# Fitting a nanobody to the strands of a bacterial cupin

How does a binder grip a surface where greasy side chains alternate with polar and charged ones? Our target, a bacterial cupin type-2 domain-containing protein, poses that problem: its leucines offer hydrophobic contact, while the nearby glutamine, lysine and glutamates are costly to bury without partners.

Target sequence: MKKMNLLENQEFNDLNPHAQTLLANNHNRIMRFMLKPGQLLKEHQAPSSAVNIVVLEGHGLFSDAEGNTQELGPLDLIVYEPGEKHAVQALEQNLVFLAILKESPMQEFSKEVGVMA

Starting nanobody: QVQLVESGGGLVQAGGSLRLSCAASGRTDSIDAMGWFRQAQGKEREFVATIYLDFPFRYYTNSVKGRFTISRDDATNTVYLQMNSLKPEDTAIYYCAASRSRSIARFRQVEFPDYWGQGTQVTVSS

The predicted pose of the binder on its target:
């Protein structure tokens, strides 16, 4: 059993989004992303897993593969299918979101811009 | 340094459609985003839509979502605004705008764009 508070110990970078791996094992990968206002997490995908995203703080624009965006705020959920490209930009406030993916045992992840950042 | 020229405005009945064009010329390699604002008589200029020029990322103000579509033609440095299901409240002067940076939060503010077109009138009659 592991417990952590997702609003504590947040860390932001000055230039680029901060991506933090909270858990990675044979069953899942849990990441927390922390973006200052206006920071852009460029187009990325997870080729072998859906990406389940929950916004924790702030508001951001989340794109689909065609580039159309939706604004999401705290407690909004968005799910990307395996291989679905997406990009994220923080709006006026710090944006914090959680990403949960399946971790495949004994594999190397496909490397593309933004893959499991 | 960058010139923006709008075209495609006019008079149309409610429920109709118009397509606005904005051709960019000059040092267009220095701009990262283009978009549209509008100003109705007696009101402040307000954001309508924006598109990034280097990857697919589009954003619309809520009142036009589902009715307006912003697109671009990289070959001609032209951005389009397809306006469908037009309403009388869409009546305004539409301005093309461009920015040297990518920030939708800032692009939504009238002070942020670095370059502006002259505007094109759109009038929607009831």
């Amino acid at each position: 059993m592991k417990k952590m508070n997702l609003l504590e110990n947040q860390e932001f970078n000055d230039l680029n989004p901060h991506a933090q791996t909270l858990l990675a094992n044979n069953h899942n990968r849990i990441m927390r992303f922390m973006l200052k206002p206006g920071q852009l997490l460029k187009e990325h995908q997870a080729p072998s897993s859906a990406v389940n995203i929950v916004v924790l703080e702030g508001h951001g624009l989340f794109s689909d593969a065609e580039g159309n965006t939706q604004e999401l705020g705290p407690l909004d959920l968005i799910v990307y299918e395996p291989g679905e490209k997406h990009a994220v930009q923080a709006l006026e406030q710090n944006l914090v979101f959680l990403a949960i993916l399946k971790e495949s045992p004994m594999q190397e992840f496909s490397k593309e811009v933004g893959v499991m950042a | 340094q960058v010139q923006l020229v709008e075209s495609g405005g006019g008079l149309v009945q409610a429920g109709g459609s118009l397509r606005l064009s904005c051709a960019a010329s000059g040092r267009t390699d220095s701009i990262d985003a283009m978009g549209w604002f509008r100003q109705a008589q007696g009101k402040e200029r307000e954001f309508v839509a924006t598109i990034y020029l280097d990857f697919p990322f589009r954003y619309y103000t809520n009142s036009v979502k589902g009715r307006f579509t912003i697109s671009r033609d990289d070959a001609t440095n032209t951005v389009y605004l397809q306006m469908n299901s037009l309403k009388p409240e869409d009546t305004a002067i539409y301005y093309c705008a461009a920015s040297r940076s990518r920030s939708i939060a800032r692009f939504r503010q009238v002070e942020f764009p670095d370059y502006w077109g002259q505007g094109t009138q759109v009038t929607v009659s009831s």

Numbering runs sequentially along each chain, without an antibody scheme. All structures and outcomes here come from computer prediction, not from an assay. Each step makes two substitutions in the parent, the best design so far.

## 1. R102I and A105N

In the binder's CDR3, R102 makes a backbone hydrogen bond to target Q89 and sits near the like-charged K42, while A105 rests against target L91 and E92. Together, the substitutions give a predicted affinity that is badly compromised.

The variant has no reliable bound arrangement, so its contacts are unknown. A polar asparagine may suit L91 poorly, but either change could be responsible.

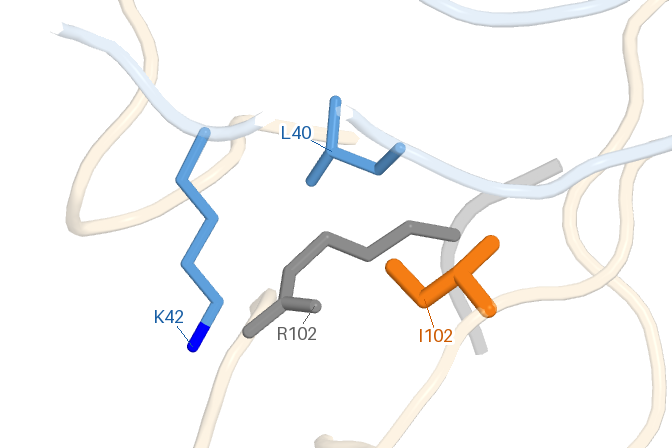
R102I near target L40 and K42, with the old side chain gray, the new one orange and target residues blue. Here and below, any dashes link polar atoms that lie close in one sampled model; a bond that most other predictions lack is treated as absent in the text.

## 2. F57R and Y59W

In CDR2, F57 lies across target L61, S63, T69, A87 and Q89, and Y59 also meets L61. Carrying both substitutions, the binder is expected to attach far less firmly.

No convincing complex emerges. Arginine would put a charge where a nonpolar ring fits, and tryptophan may crowd L61.

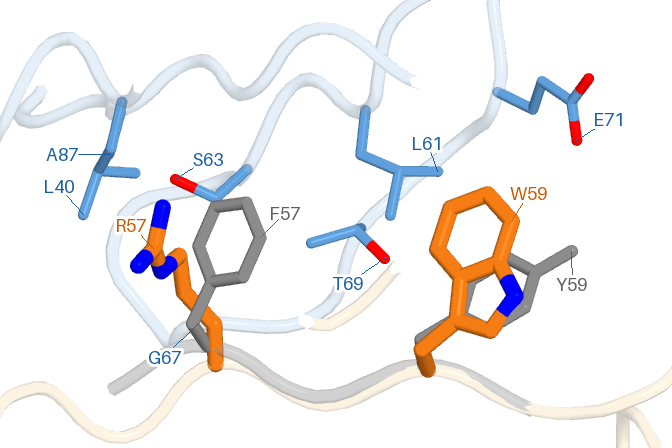
F57R and Y59W laid onto the parent's pose, by target L40, L61, S63, T69 and A87.

## 3. Y59E and S103G

Binder Y59 leans on target L61, while S103 in CDR3 only grazes Q89. The modelled result is a large loss relative to the parent.

The binding mode becomes uncertain. Glutamate is a poor companion for leucine, and glycine could make the loop floppier.

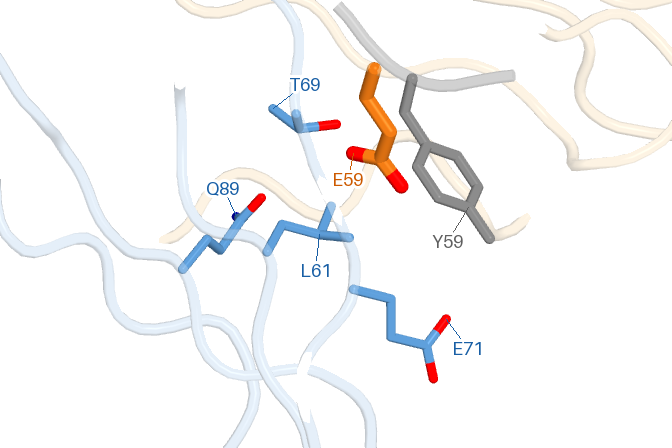
Y59E with target L61, T69, E71 and Q89.

## 4. R102L and I104H

Binder R102 sits near target K42, and I104 contacts target L61. The predicted interaction suffers heavily.

There is no dependable pose to inspect. As in step 1, removing the repulsion with K42 is not enough in this pairing; a polar histidine may fit badly against L61.

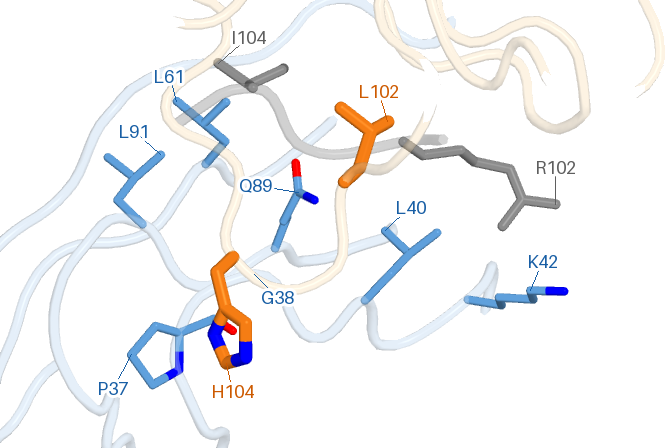
R102L and I104H among target L40, K42, L61, Q89 and L91.

## 5. Y52N and R108T

Y52 in CDR2 presses against target Q89 and hydrogen-bonds to it, while R108 in CDR3 forms a salt bridge with target E92. With these substitutions, the computed hold loosens sharply.

The binder finds no clear placement. Both replacements are shorter and threonine is uncharged, so two polar links may go at once.

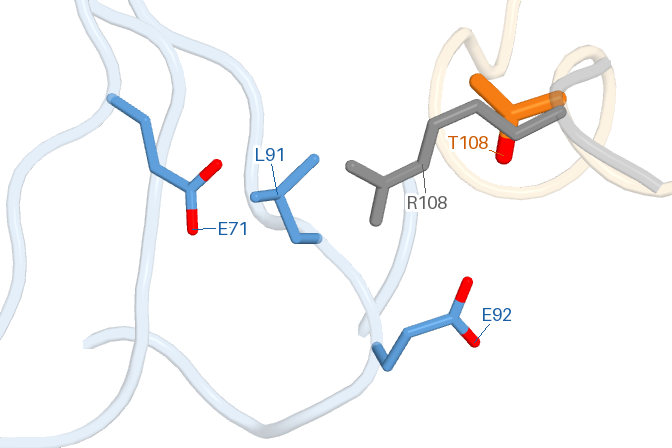
R108T with target E71, L91 and E92.

## 6. R102D and I104V

Again, binder R102 neighbors target K42 and bonds to Q89 through its backbone, and I104 touches L61. This pair gives an improved predicted affinity, and the variant becomes the parent.

D102 retains the backbone bond. V104 keeps the L61 contact and adds its own backbone hydrogen bond to Q89. Aspartate removes the like-charge pairing with K42, although no salt bridge appears, and the smaller valine may let the loop settle closer. The credit cannot be divided between them.

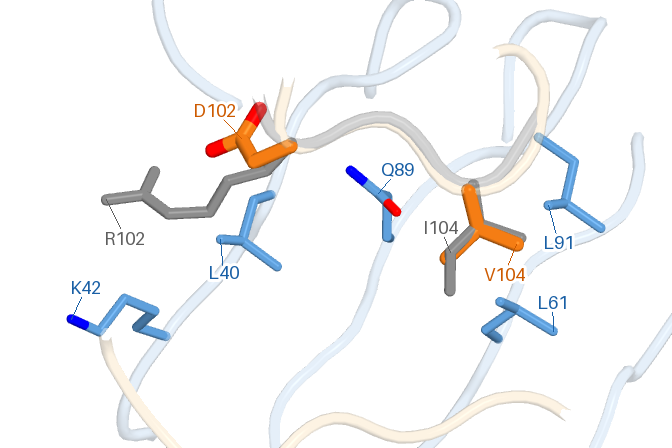
R102D and I104V with target L40, K42, L61, Q89 and L91.

## 7. P56V and F57L

P56 in CDR2 brushes target E66 and G67, next to F57 and its broad contact from L61 to Q89. The binder is predicted to attach much less firmly.

No trustworthy pose remains. Leucine is hydrophobic but lacks the flat ring, and losing proline may relax the turn that positions this residue.

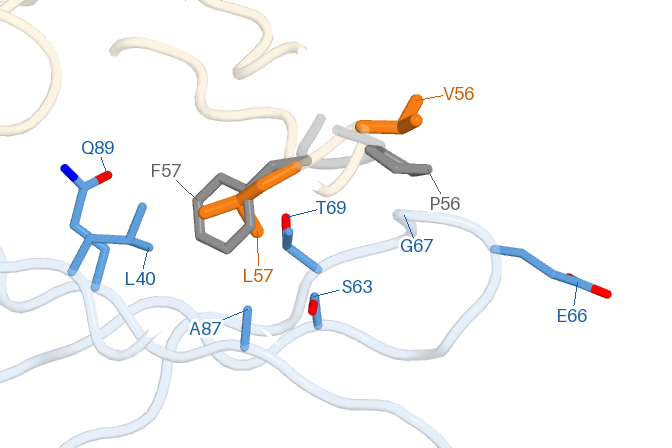
P56V and F57L beside target S63, E66, G67, T69, A87 and Q89.

## 8. F55I and R106K

F55 in CDR2 covers target L40, K42 and A87, whereas R106 in CDR3 has no lasting target contact. Computed binding shows a steep loss against the parent.

The complex is poorly defined. Since lysine preserves the charge at a position without steady contacts, the lost ring is the likelier cause.

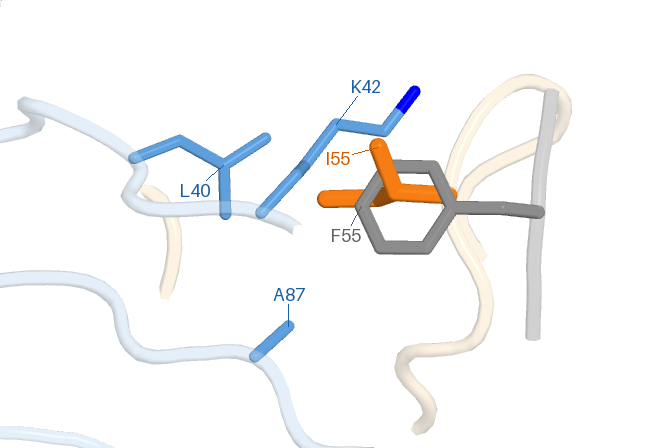
F55I laid onto the parent's pose, with target L40, K42 and A87.

## 9. F55W and V104A

Binder F55 rests on target L40, K42 and A87; V104 touches L61 and bonds to Q89. The modelled interaction suffers severely.

No contacts can be assigned with confidence. Tryptophan may be too bulky for its spot, and alanine too short to reach L61.

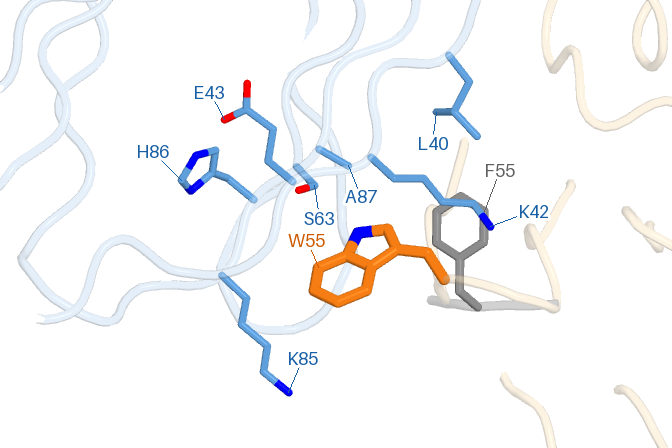
F55W near target L40, K42, E43, H86 and A87.

## 10. S103N and A105L

Binder S103 skims target G38 and Q89, and A105 meets L91 and E92. With both substitutions, the predicted hold tightens, and this variant takes over as parent.

L105 keeps both contacts and also reaches target P37, while binder D102 now touches L40. N103 remains as peripheral as the serine was. Extra hydrophobic contact from leucine is the plausible explanation, though it is not tested alone.

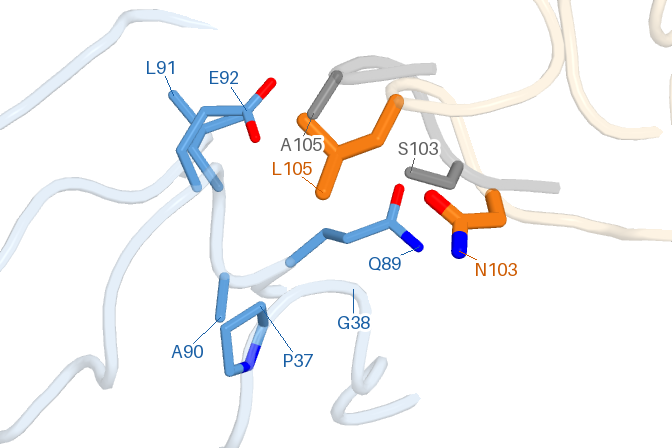
S103N and A105L with target P37, G38, Q89, L91 and E92.

## 11. F57Y and L105F

Binder F57 now touches target L40 as well as its earlier partners, and L105 sits against P37, L91 and E92. The substitutions leave the expected affinity greatly reduced.

The prediction settles on no firm arrangement. A hydroxyl at 57 may be hard to accommodate, or a rigid ring at 105 may not fit where leucine does.

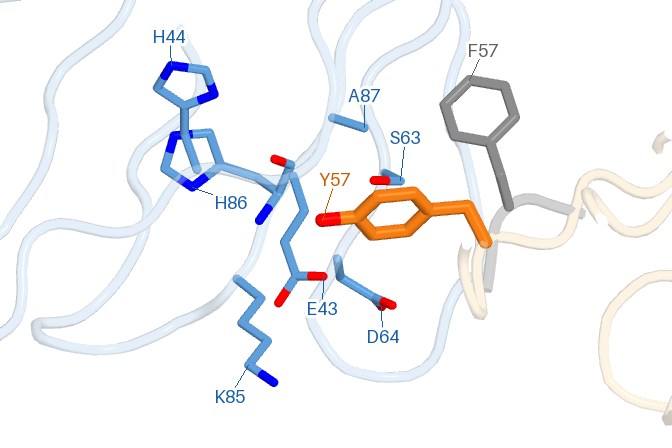
F57Y with target E43, H44, S63, H86 and A87.

## 12. F55H and Y59F

In this parent, F55 contacts target L40, K42, E43 and A87, and Y59 still meets L61. The variant is predicted to attach far more weakly.

Its position on the target is unresolved. Histidine offers a smaller, more polar ring at 55. Phenylalanine only removes a hydroxyl at 59, but that could matter too.

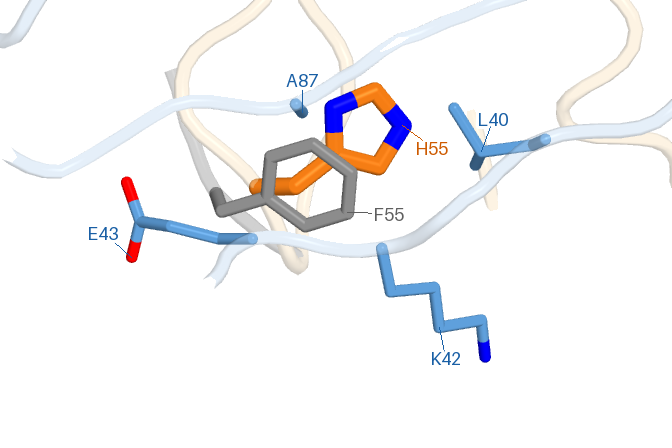
F55H with target L40, K42, E43 and A87.

## 13. F55Y and Y59E

The same two binder rings change, F55 over target L40 and A87, and Y59 on L61. The computed result is a large drop from the parent.

No credible pose is found. Y59E also accompanies the loss in step 3, so this says little about tyrosine at 55.

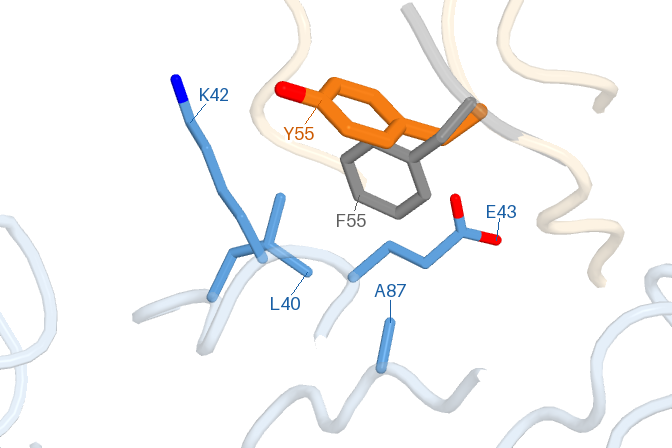
F55Y with target L40, K42, E43 and A87.

## 14. F55Y and Y59F

This pair in effect moves a hydroxyl from the binder ring on target L61 to the one over L40 and A87. The predicted interaction deteriorates greatly.

The pose is uncertain even though both positions stay aromatic. Exact ring chemistry may matter, but the parent's contacts do not explain so large an effect.

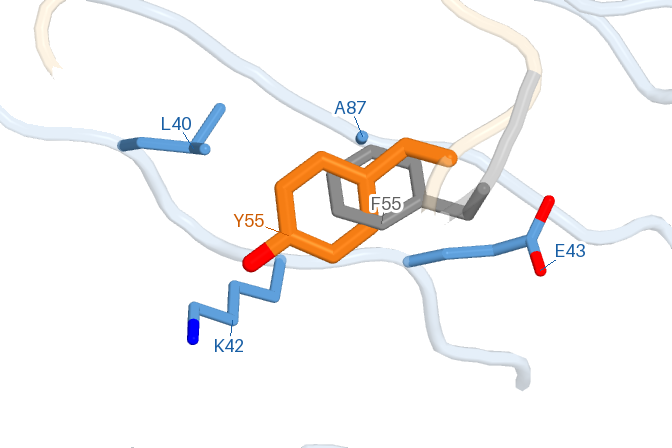
F55Y laid onto the parent's pose, beside target L40, K42, E43 and A87.

## 15. F55H and N103H

Binder F55 spans target L40, K42, E43 and A87, while N103 lightly touches G38 and Q89. With two histidines, the modelled hold loosens drastically.

Again no reliable complex forms. F55H now accompanies a loss with two different partners, which suggests, without proving, that 55 needs its nonpolar ring.

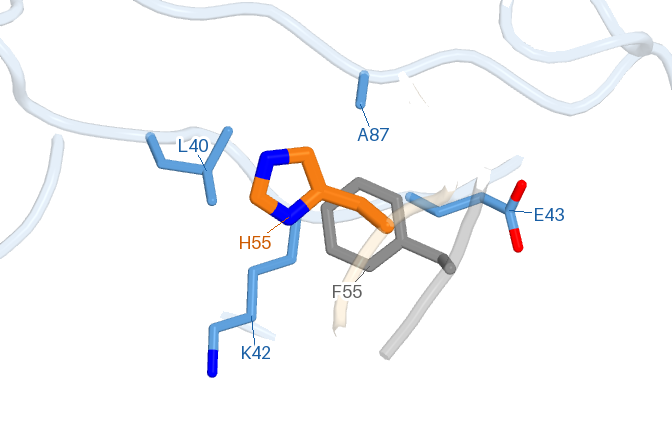
F55H laid onto the parent's pose, beside target L40, K42, E43 and A87.

## What this target wants

The best design comes from step 10 and carries R102D, S103N, I104V and A105L. It is predicted to bind far better than the start, with moderate confidence in its interface.

Final nanobody: QVQLVESGGGLVQAGGSLRLSCAASGRTDSIDAMGWFRQAQGKEREFVATIYLDFPFRYYTNSVKGRFTISRDDATNTVYLQMNSLKPEDTAIYYCAASRSDNVLRFRQVEFPDYWGQGTQVTVSS

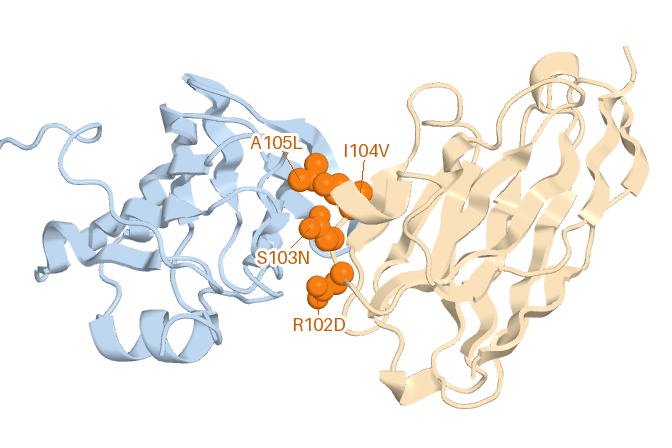
The final complex, with the target pale blue, the binder pale orange and side chains that differ from the start as orange spheres.

The predictions favor keeping the binder's CDR2 intact. Phenylalanines at 55 and 57 cover the target surface around L40, L61 and A87, Y59 adds to the L61 contact, and Y52 hydrogen-bonds to Q89. P56 rests on G67, while R58 bonds to E66, G67 and T69 through backbone atoms on one or both sides.

In CDR3, they favor aspartate at 102, on target L40, and medium aliphatic side chains: valine at 104 for L61 and leucine at 105 for P37 and L91. The backbones of 102 and 104 both bond to Q89, and a positive R108 pairs with E92.

Since every substitution comes paired, the cautions are tentative. The predictions argue against replacing the CDR2 aromatics, even conservatively, against losing R108, and against histidine or alanine at 104 and asparagine or phenylalanine at 105.